Designing a minibinder against L-threonylcarbamoyladenylate synthase

A methionine in a surface loop, with an asparagine and a tyrosine close by, marks this site on bacterial L-threonylcarbamoyladenylate synthase. All structures and binding effects described here are computed, and none is measured in a laboratory.

Target sequence: MTSNNQQTDQASINHAIHILQQGGIIAYPTEAVFGLGCLANKPQSIEKLLKLKQRPIDKGLILLAAEFSQFKDYIEPLDDSVLHKIQSSWPGPTTWVVPARPETSPLIRGKFNSIAIRISAHPIVQALCRQCQSPIISTSANMSGQNMTYNTAQVRLQFKEQLDYILEGALGDSHKPSIIKDAISNKIIRS

Starting 63-residue binder: MKIEDYEKFYEAYKKGKTKKFFELLNEKNEEINAFGLDLDDFFDYPEAALELLKEKIKEEEKQ

Computed backbone of the complex, before any changes:
């Protein structure tokens, strides 16, 4: 089967959505590098992703969403002033660390009582989250200790046939990597 | 790895040149791993990772 490096089309996005909804692990383009992801509401998928990447559970994972309401089941209620602050930065590159609900899986929050969230401006991320009606786990599409990936050929080199789908597409705008801030205070996120 | 390498990473990050930032990190990945960091740290928590890298470079230069 011939690889197609053309623009992402709706048929490819629809296929990625189907794979995600079945609990699959996909690689997809993000703002600067390829990302690796699965739906946040599927714990078995998160376990597979962590194992595949050889990523320590303690580090926690970042959730991307298309709209704030998608974070509802994962985060504690926030004061209006905090909500206005974080939502005014979005869609955008800023990741905010907020208090997590007790029910939020340790697979996502790691060793913390907080969780990192962002509403991404990337059109593909927006489409995936809206159509799946769930946040997507966000991490880089590389094995632990390996280089970042910028195209599907590099992703295939690192992961071989271990991913359920690799979504073709252009990387997003060149802007700052994710900036992480504590939504409640100016404190640096503790380990 | 030298402090000049760190300065290139930091400048690319500060200017929002995200692709260049990771390209530079990729070029030095083996040295970064030797300090006990990996590129995931820079993807997830770039400011904390940069600060830690700077500290480790300075510690090595004192040896």
């Amino acid at each position: 089967m011939t690889s197609n490096n053309q623009q992402t089309d709706q048929a490819s996005i629809n296929h990625a959505i189907h794979i995600l909804q079945q609990g699959g692990i996909i690689a997809y383009p993000t703002e600067a590098v390829f990302g690796l992801g699965c739906l946040a509401n599927k714990p078995q998928s998160i376990e597979k992703l962590l194992k595949l990447k050889q990523r320590p559970i303690d580090k926690g994972l970042i959730l991307l969403a298309a709209e704030f309401s998608q974070f509802k089941d994962y985060i504690e209620p926030l004061d209006d002033s905090v909500l206005h602050k974080i939502q005014s930065s979005w869609p955008g590159p800023t990741t905010w660390v907020v208090p997590a609900r007790p029910e939020t899986s340790p697979l996502i929050r790691g060793k913390f009582n907080s969780i990192a969230i962002r509403i991404s401006a990337h059109p593909i991320v927006q489409a995936l989250c809206r159509q799946c009606q769930s946040p997507i786990i966000s991490t880089s599409a590389n094995m632990s200790g390996q280089n970042m990936t910028y195209n599907t050929a590099q992703v295939r080199l690192q992961f071989k046939e271990q991913l359920d789908y690799i979504l073709e597409g252009a990387l997003g705008d060149s802007h700052k990597p994710s900036i992480i801030k504590d939504a409640i205070s100016n404190k640096i996120i503790r380990s | 790895m030298k402090i000049e390498d760190y300065e290139k990473f930091y400048e690319a990050y500060k200017k929002g040149k995200t692709k260049k930032f990771f390209e530079l990190l990729n070029e030095k990945n083996e040295e970064i791993n030797a300090f006990g960091l990996d590129l995931d740290d820079f993807f997830d928590y770039p400011e904390a990772a940069l600060e830690l890298l700077k500290e480790k470079i300075k510690e090595e230069e004192k040896q």

At the start, binder helix 2 runs along target residues G145 to Y150, while helix 3 presents aspartates to target K53, R55 and K59. Each variant is built on and compared with the current lead, initially the starting design. All substitutions are in the binder.

What is the expected affinity change for the F22I and N26Q variant?

Result: A predicted decrease. In helix 2, F22 touches target V33 and M148 and hydrogen-bonds through its backbone to Y150, whereas I22 keeps only M148. Q26 retains the hydrogen bond to the target's M148 backbone but loses packing against that residue. Either substitution could loosen the fit.

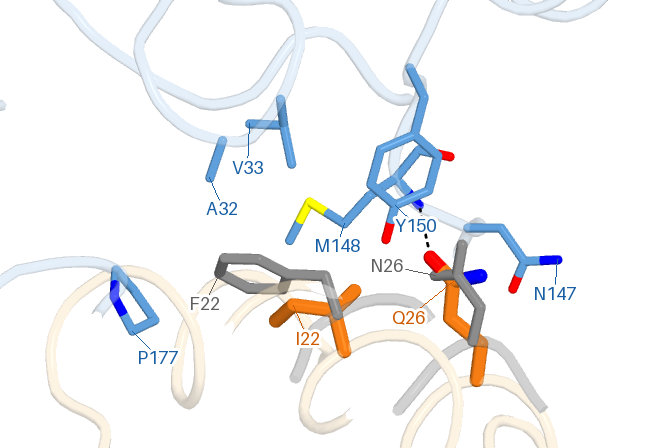
F22I and N26Q near target V33, M148 and Y150, with old side chains gray, new ones orange and target residues blue. These views use one predicted model apiece and draw its polar contacts as dashes; the discussion ignores those that don't recur across predictions.

Are K19R and L39F together likely to hurt the interaction with the target?

Result: Yes, they likely hurt it badly. R19 in helix 2 reaches target L171 as well as Y150, and F39 in helix 3 adds target Q146 to N147 and M148. Binder D40 loses its hydrogen bond to target N142, but the contacts hardly explain so large a drop.

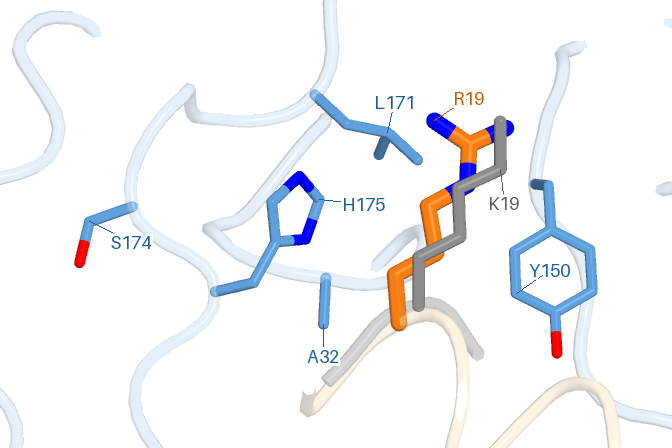
K19R near target Y150 and L171.

Judge the Y13V and N29L variant: does binding to the target drop?

Result: Yes, it is predicted to drop. V13 in helix 1 still touches target P177, as the tyrosine does. N29 in helix 2 hydrogen-bonds to target N147 and the G145 backbone, while leucine can only rest against Q146 and N147. Losing those polar bonds is a plausible cost.

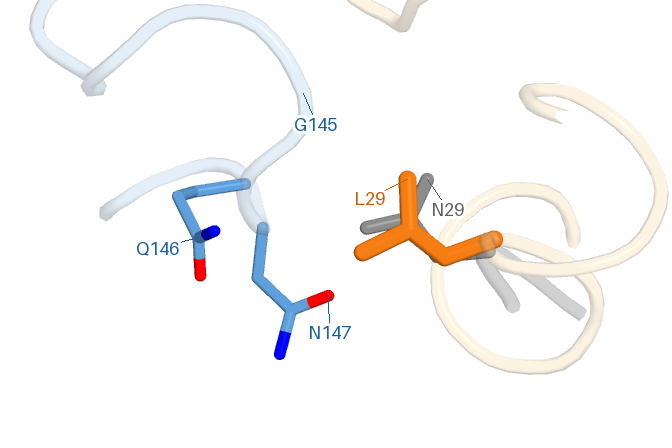
N29L beside target G145, Q146 and N147.

Do K15A and N26D hurt binding?

Result: No, they help in the model. Position 15 in helix 1 makes no lasting target contact with either side chain. D26 gives up packing against target M148, keeps the bond to its backbone and adds a hydrogen bond to Y150. That addition may outweigh binder D40's lost bonds to target S140 and N142, though K15A could also contribute. Both substitutions enter the current lead.

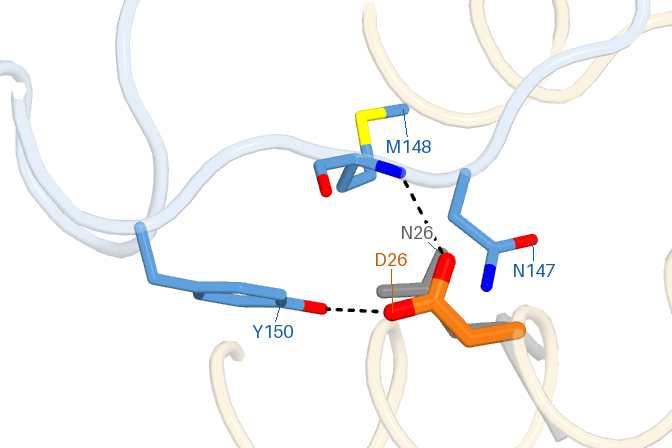
N26D beside target N147, M148 and Y150.

How would you describe the impact of D26E and E47K on binding?

Result: Negative, most likely. E26 preserves the aspartate's hydrogen bonds, but binder E23 loses its packing and backbone bond with target Y150. The longer side chain may nudge helix 2 out of place. Position 47 in helix 4 touches target I188 with either charge.

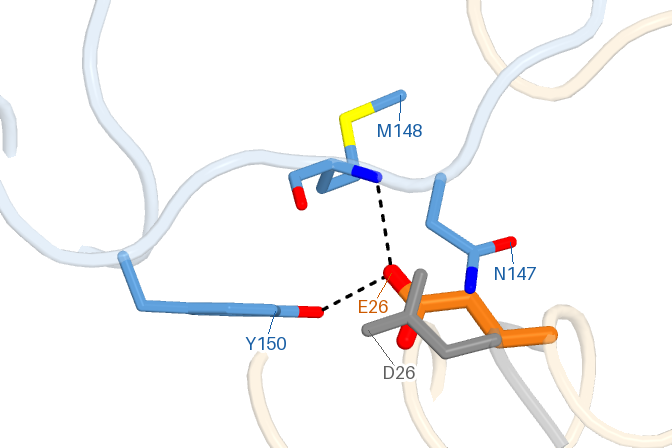
D26E beside target N147, M148 and Y150.

Is the pairing of K17R and F22E neutral as far as binding goes?

Result: No, it is predicted to be highly detrimental. The variant cannot be placed reliably on the target, so its contacts are unknown. In the current lead, loop residue K17 only grazes target S174, while F22 nestles against target V33, M148 and Y150. A charge in that hydrophobic patch is the likelier problem.

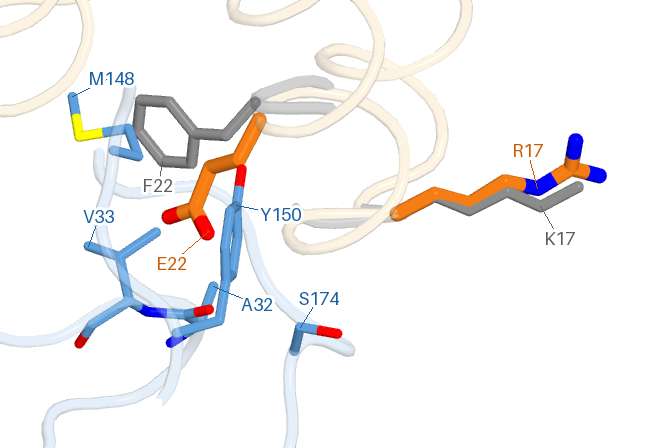
F22E and K17R, laid onto the earlier design's pose, near target V33, M148, Y150 and S174.

What is the expected affinity change for the D26E and F43Y variant?

Result: A computed decrease. Y43 in helix 3 keeps the phenylalanine's contacts with target V33, T139 and S140 and adds M148. However, binder F22 leaves target V33, and binder K19 leaves target Y150. Binder E23 loses its backbone bond to Y150 in both D26E variants, which casts suspicion on the glutamate without clearing the tyrosine.

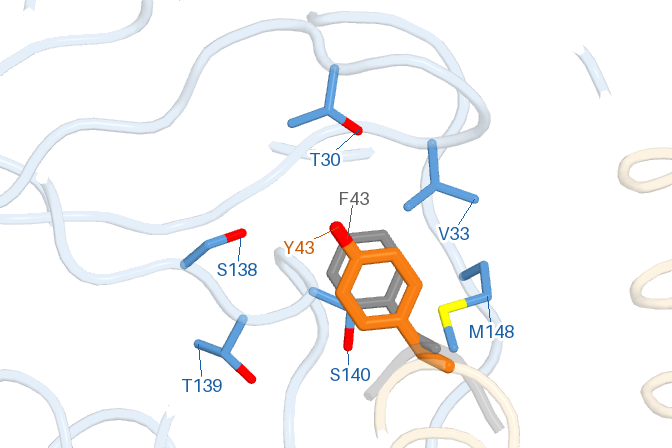
F43Y among target V33, T139, S140 and M148.

Are D26H and D40W likely to hurt the interaction?

Result: Yes, severely, according to the prediction, which finds no trustworthy binding arrangement. D40 in helix 3 forms salt bridges with target K53 and R55, which a bulky, neutral tryptophan cannot replace. Histidine may also fit poorly where D26 bonds to target M148 and Y150. Either loss could be enough.

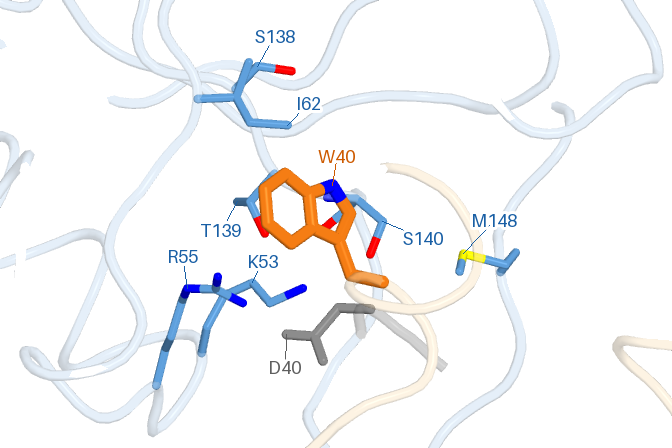
D40W near target K53, R55 and S140.

Judge the Y13W and D38T variant: does binding drop?

Result: No, modelled binding climbs. In the current lead, Y13 hydrogen-bonds to the target's S178 backbone; W13 keeps that bond and lays its larger ring against P177 and S178. In the loop before helix 3, T38 trades the aspartate's hydrogen bond to target S144 for contact with G145. Binder D40 regains its bonds to target S140 and N142, and binder N33 its bond to target G145. The credit cannot be divided, and both substitutions join the current lead.

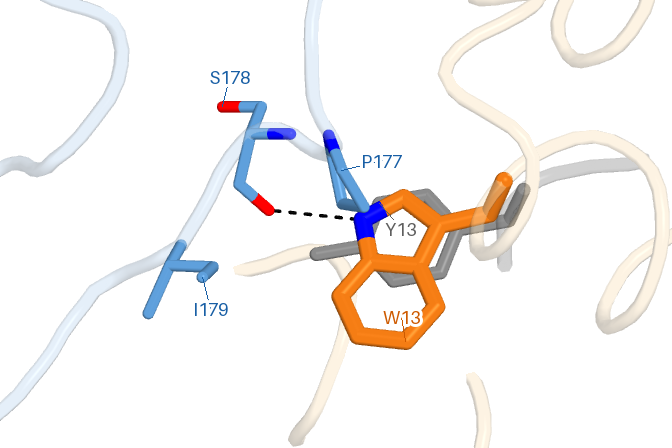
Y13W beside target P177 and S178.

Do L39F and D41E hurt binding?

Result: Yes, they are expected to hurt it. F39 touches target N147 and M148 just as leucine does, and E41 in helix 3 keeps the salt bridge to target K59. Binder T38 loses target G145, however, and binder D40 loses its bond to target N142. That bond disappears in both L39F variants, suggesting that the ring disturbs its neighbors.

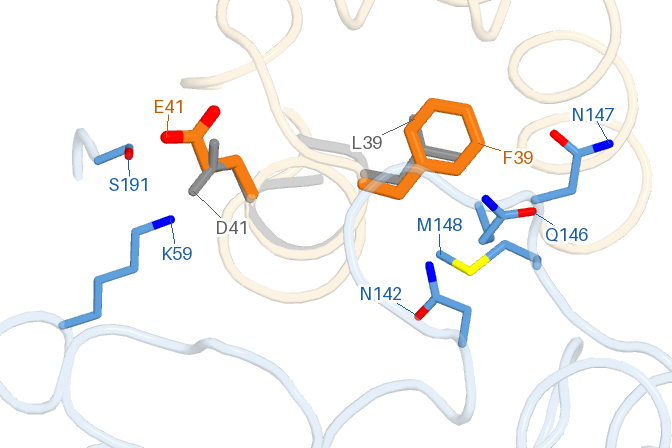
L39F and D41E near target K59, N142, N147 and M148.

How would you describe the impact of D41A and Y45W on binding?

Result: Probably negative. Alanine removes D41's salt bridge to target K59. In the loop after helix 3, Y45 touches target I180 and I189, but the larger W45 meets only I180. Both the missing charge and the reduced hydrophobic contact may matter.

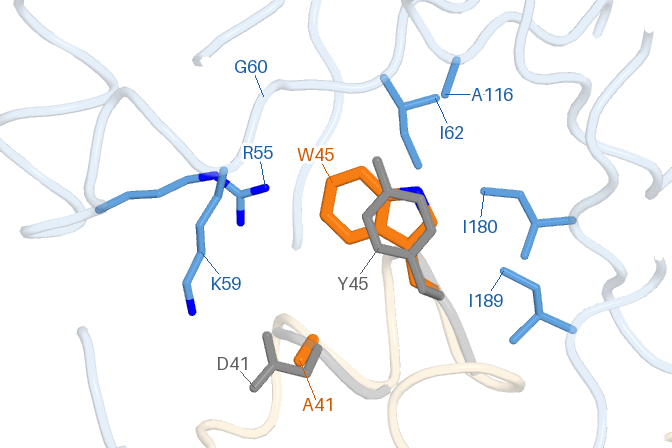
D41A and Y45W near target K59, I180 and I189.

Is the pairing of E23L and L39M neutral for binding?

Result: Yes, about neutral in the model. L23 in helix 2 keeps the packing and hydrogen bond with target Y150, understandably, since that bond uses the binder's backbone. M39 touches target N147 and M148 as leucine does, and its flexible chain may fit more easily than a ring. Neither substitution is carried forward.

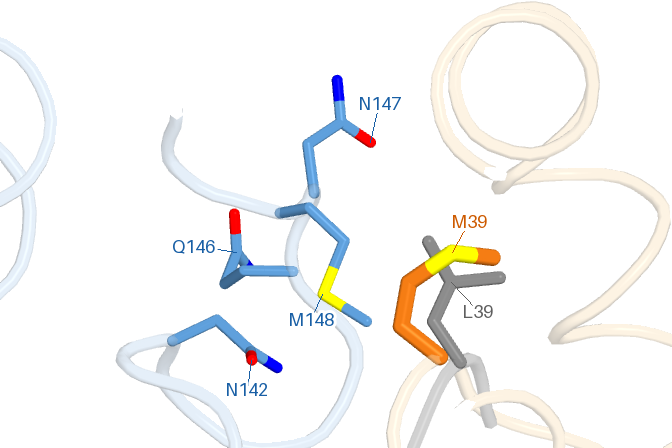
L39M beside target N147 and M148.

What is the expected affinity change for the D26S and E55Q variant?

Result: A large predicted decrease. S26 still touches target N147 but loses the hydrogen bonds to M148 and Y150, perhaps because it is too short. In helix 4, neutral Q55 gives up the glutamate's salt bridge to target R190. Polar contacts thus vanish in separate regions, and either loss may dominate.

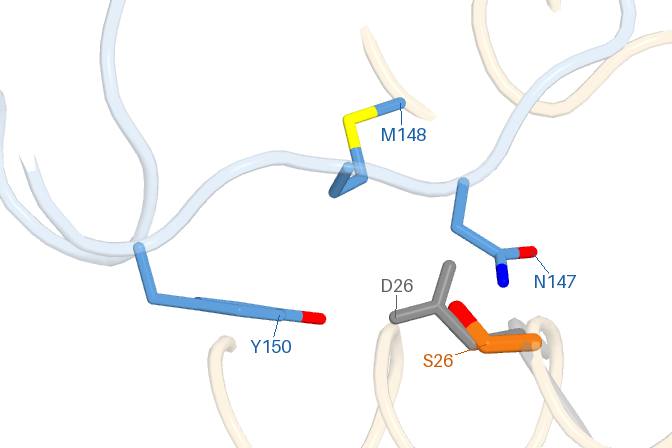
D26S beside target N147, M148 and Y150.

Are N29P and A48V likely to hurt the interaction?

Result: Yes, they likely hurt it a great deal. V48 in helix 4 sits against target I189, R190 and S191, in a region the alanine only brushes. P29, however, loses the asparagine's hydrogen bonds to target G145 and N147. Proline also tends to distort helices, making it the stronger suspect.

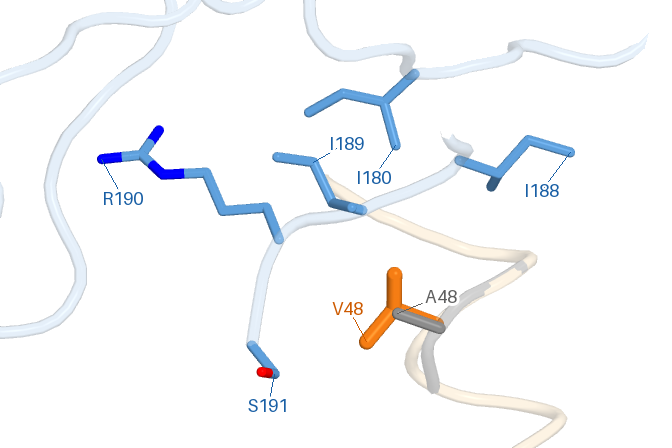
A48V near target I189, R190 and S191.

Judge the N29D and F43W variant: does binding drop?

Result: Yes, predicted binding drops sharply. D29 makes no lasting target contact, possibly because it lacks the asparagine's hydrogen-bond donor. W43 keeps target V33, S140 and M148 but loses T139, and its bulk may crowd the site. The binder shifts, and its W13 and E23 lose their bonds to target S178 and Y150, respectively.

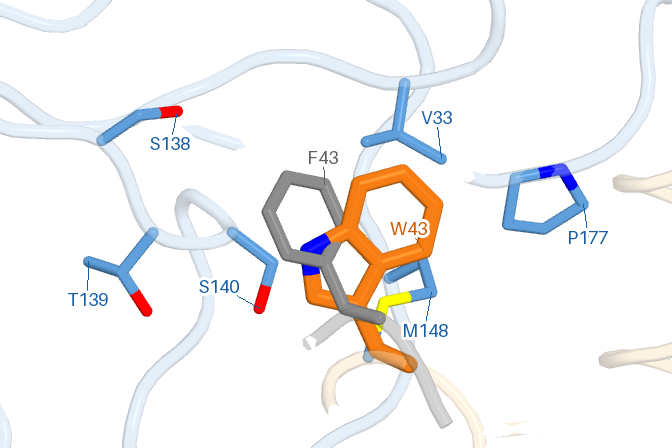
F43W among target V33, T139, S140 and M148.

The best design overall carries Y13W, K15A, N26D and D38T. It is predicted to bind far better than the starting design, and its interface is modelled with confidence.

Final sequence: MKIEDYEKFYEAWKAGKTKKFFELLDEKNEEINAFGLTLDDFFDYPEAALELLKEKIKEEEKQ

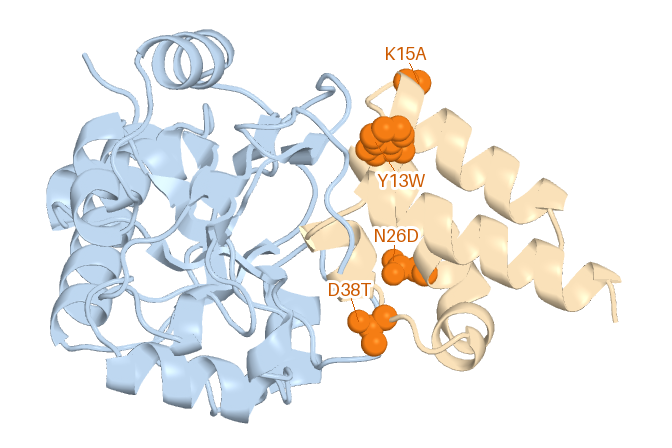
The whole final complex, with the target pale blue, the binder pale orange and side chains that differ from the start shown as orange spheres.

What does this target want from a binder? Since the substitutions come in pairs, preferences at single positions are inferences. Along the target's G145 to Y150 loop, the predictions favor precisely sized polar residues: aspartate at binder position 26 to bond with M148 and Y150, and asparagine at 29 to bond with G145 and N147. Around target V33 and M148, they favor phenylalanine at binder positions 22 and 43, with leucine or methionine at 39. Tryptophan at 13, against target P177 and S178, does well together with threonine at 38, and tyrosine at 45 suits target I180 and I189.

The target's basic residues appear to want acidic partners: binder D40 for K53 and R55, D41 for K59, D44 for R55, and E51 and E55 for R190, although D44 and E51 are never varied. The predictions argue against removing the acids at 40, 41 and 55, placing a charge at 22, lengthening or shortening the aspartate at 26, replacing the asparagine at 29, and adding ring bulk at 39, 43 or 45.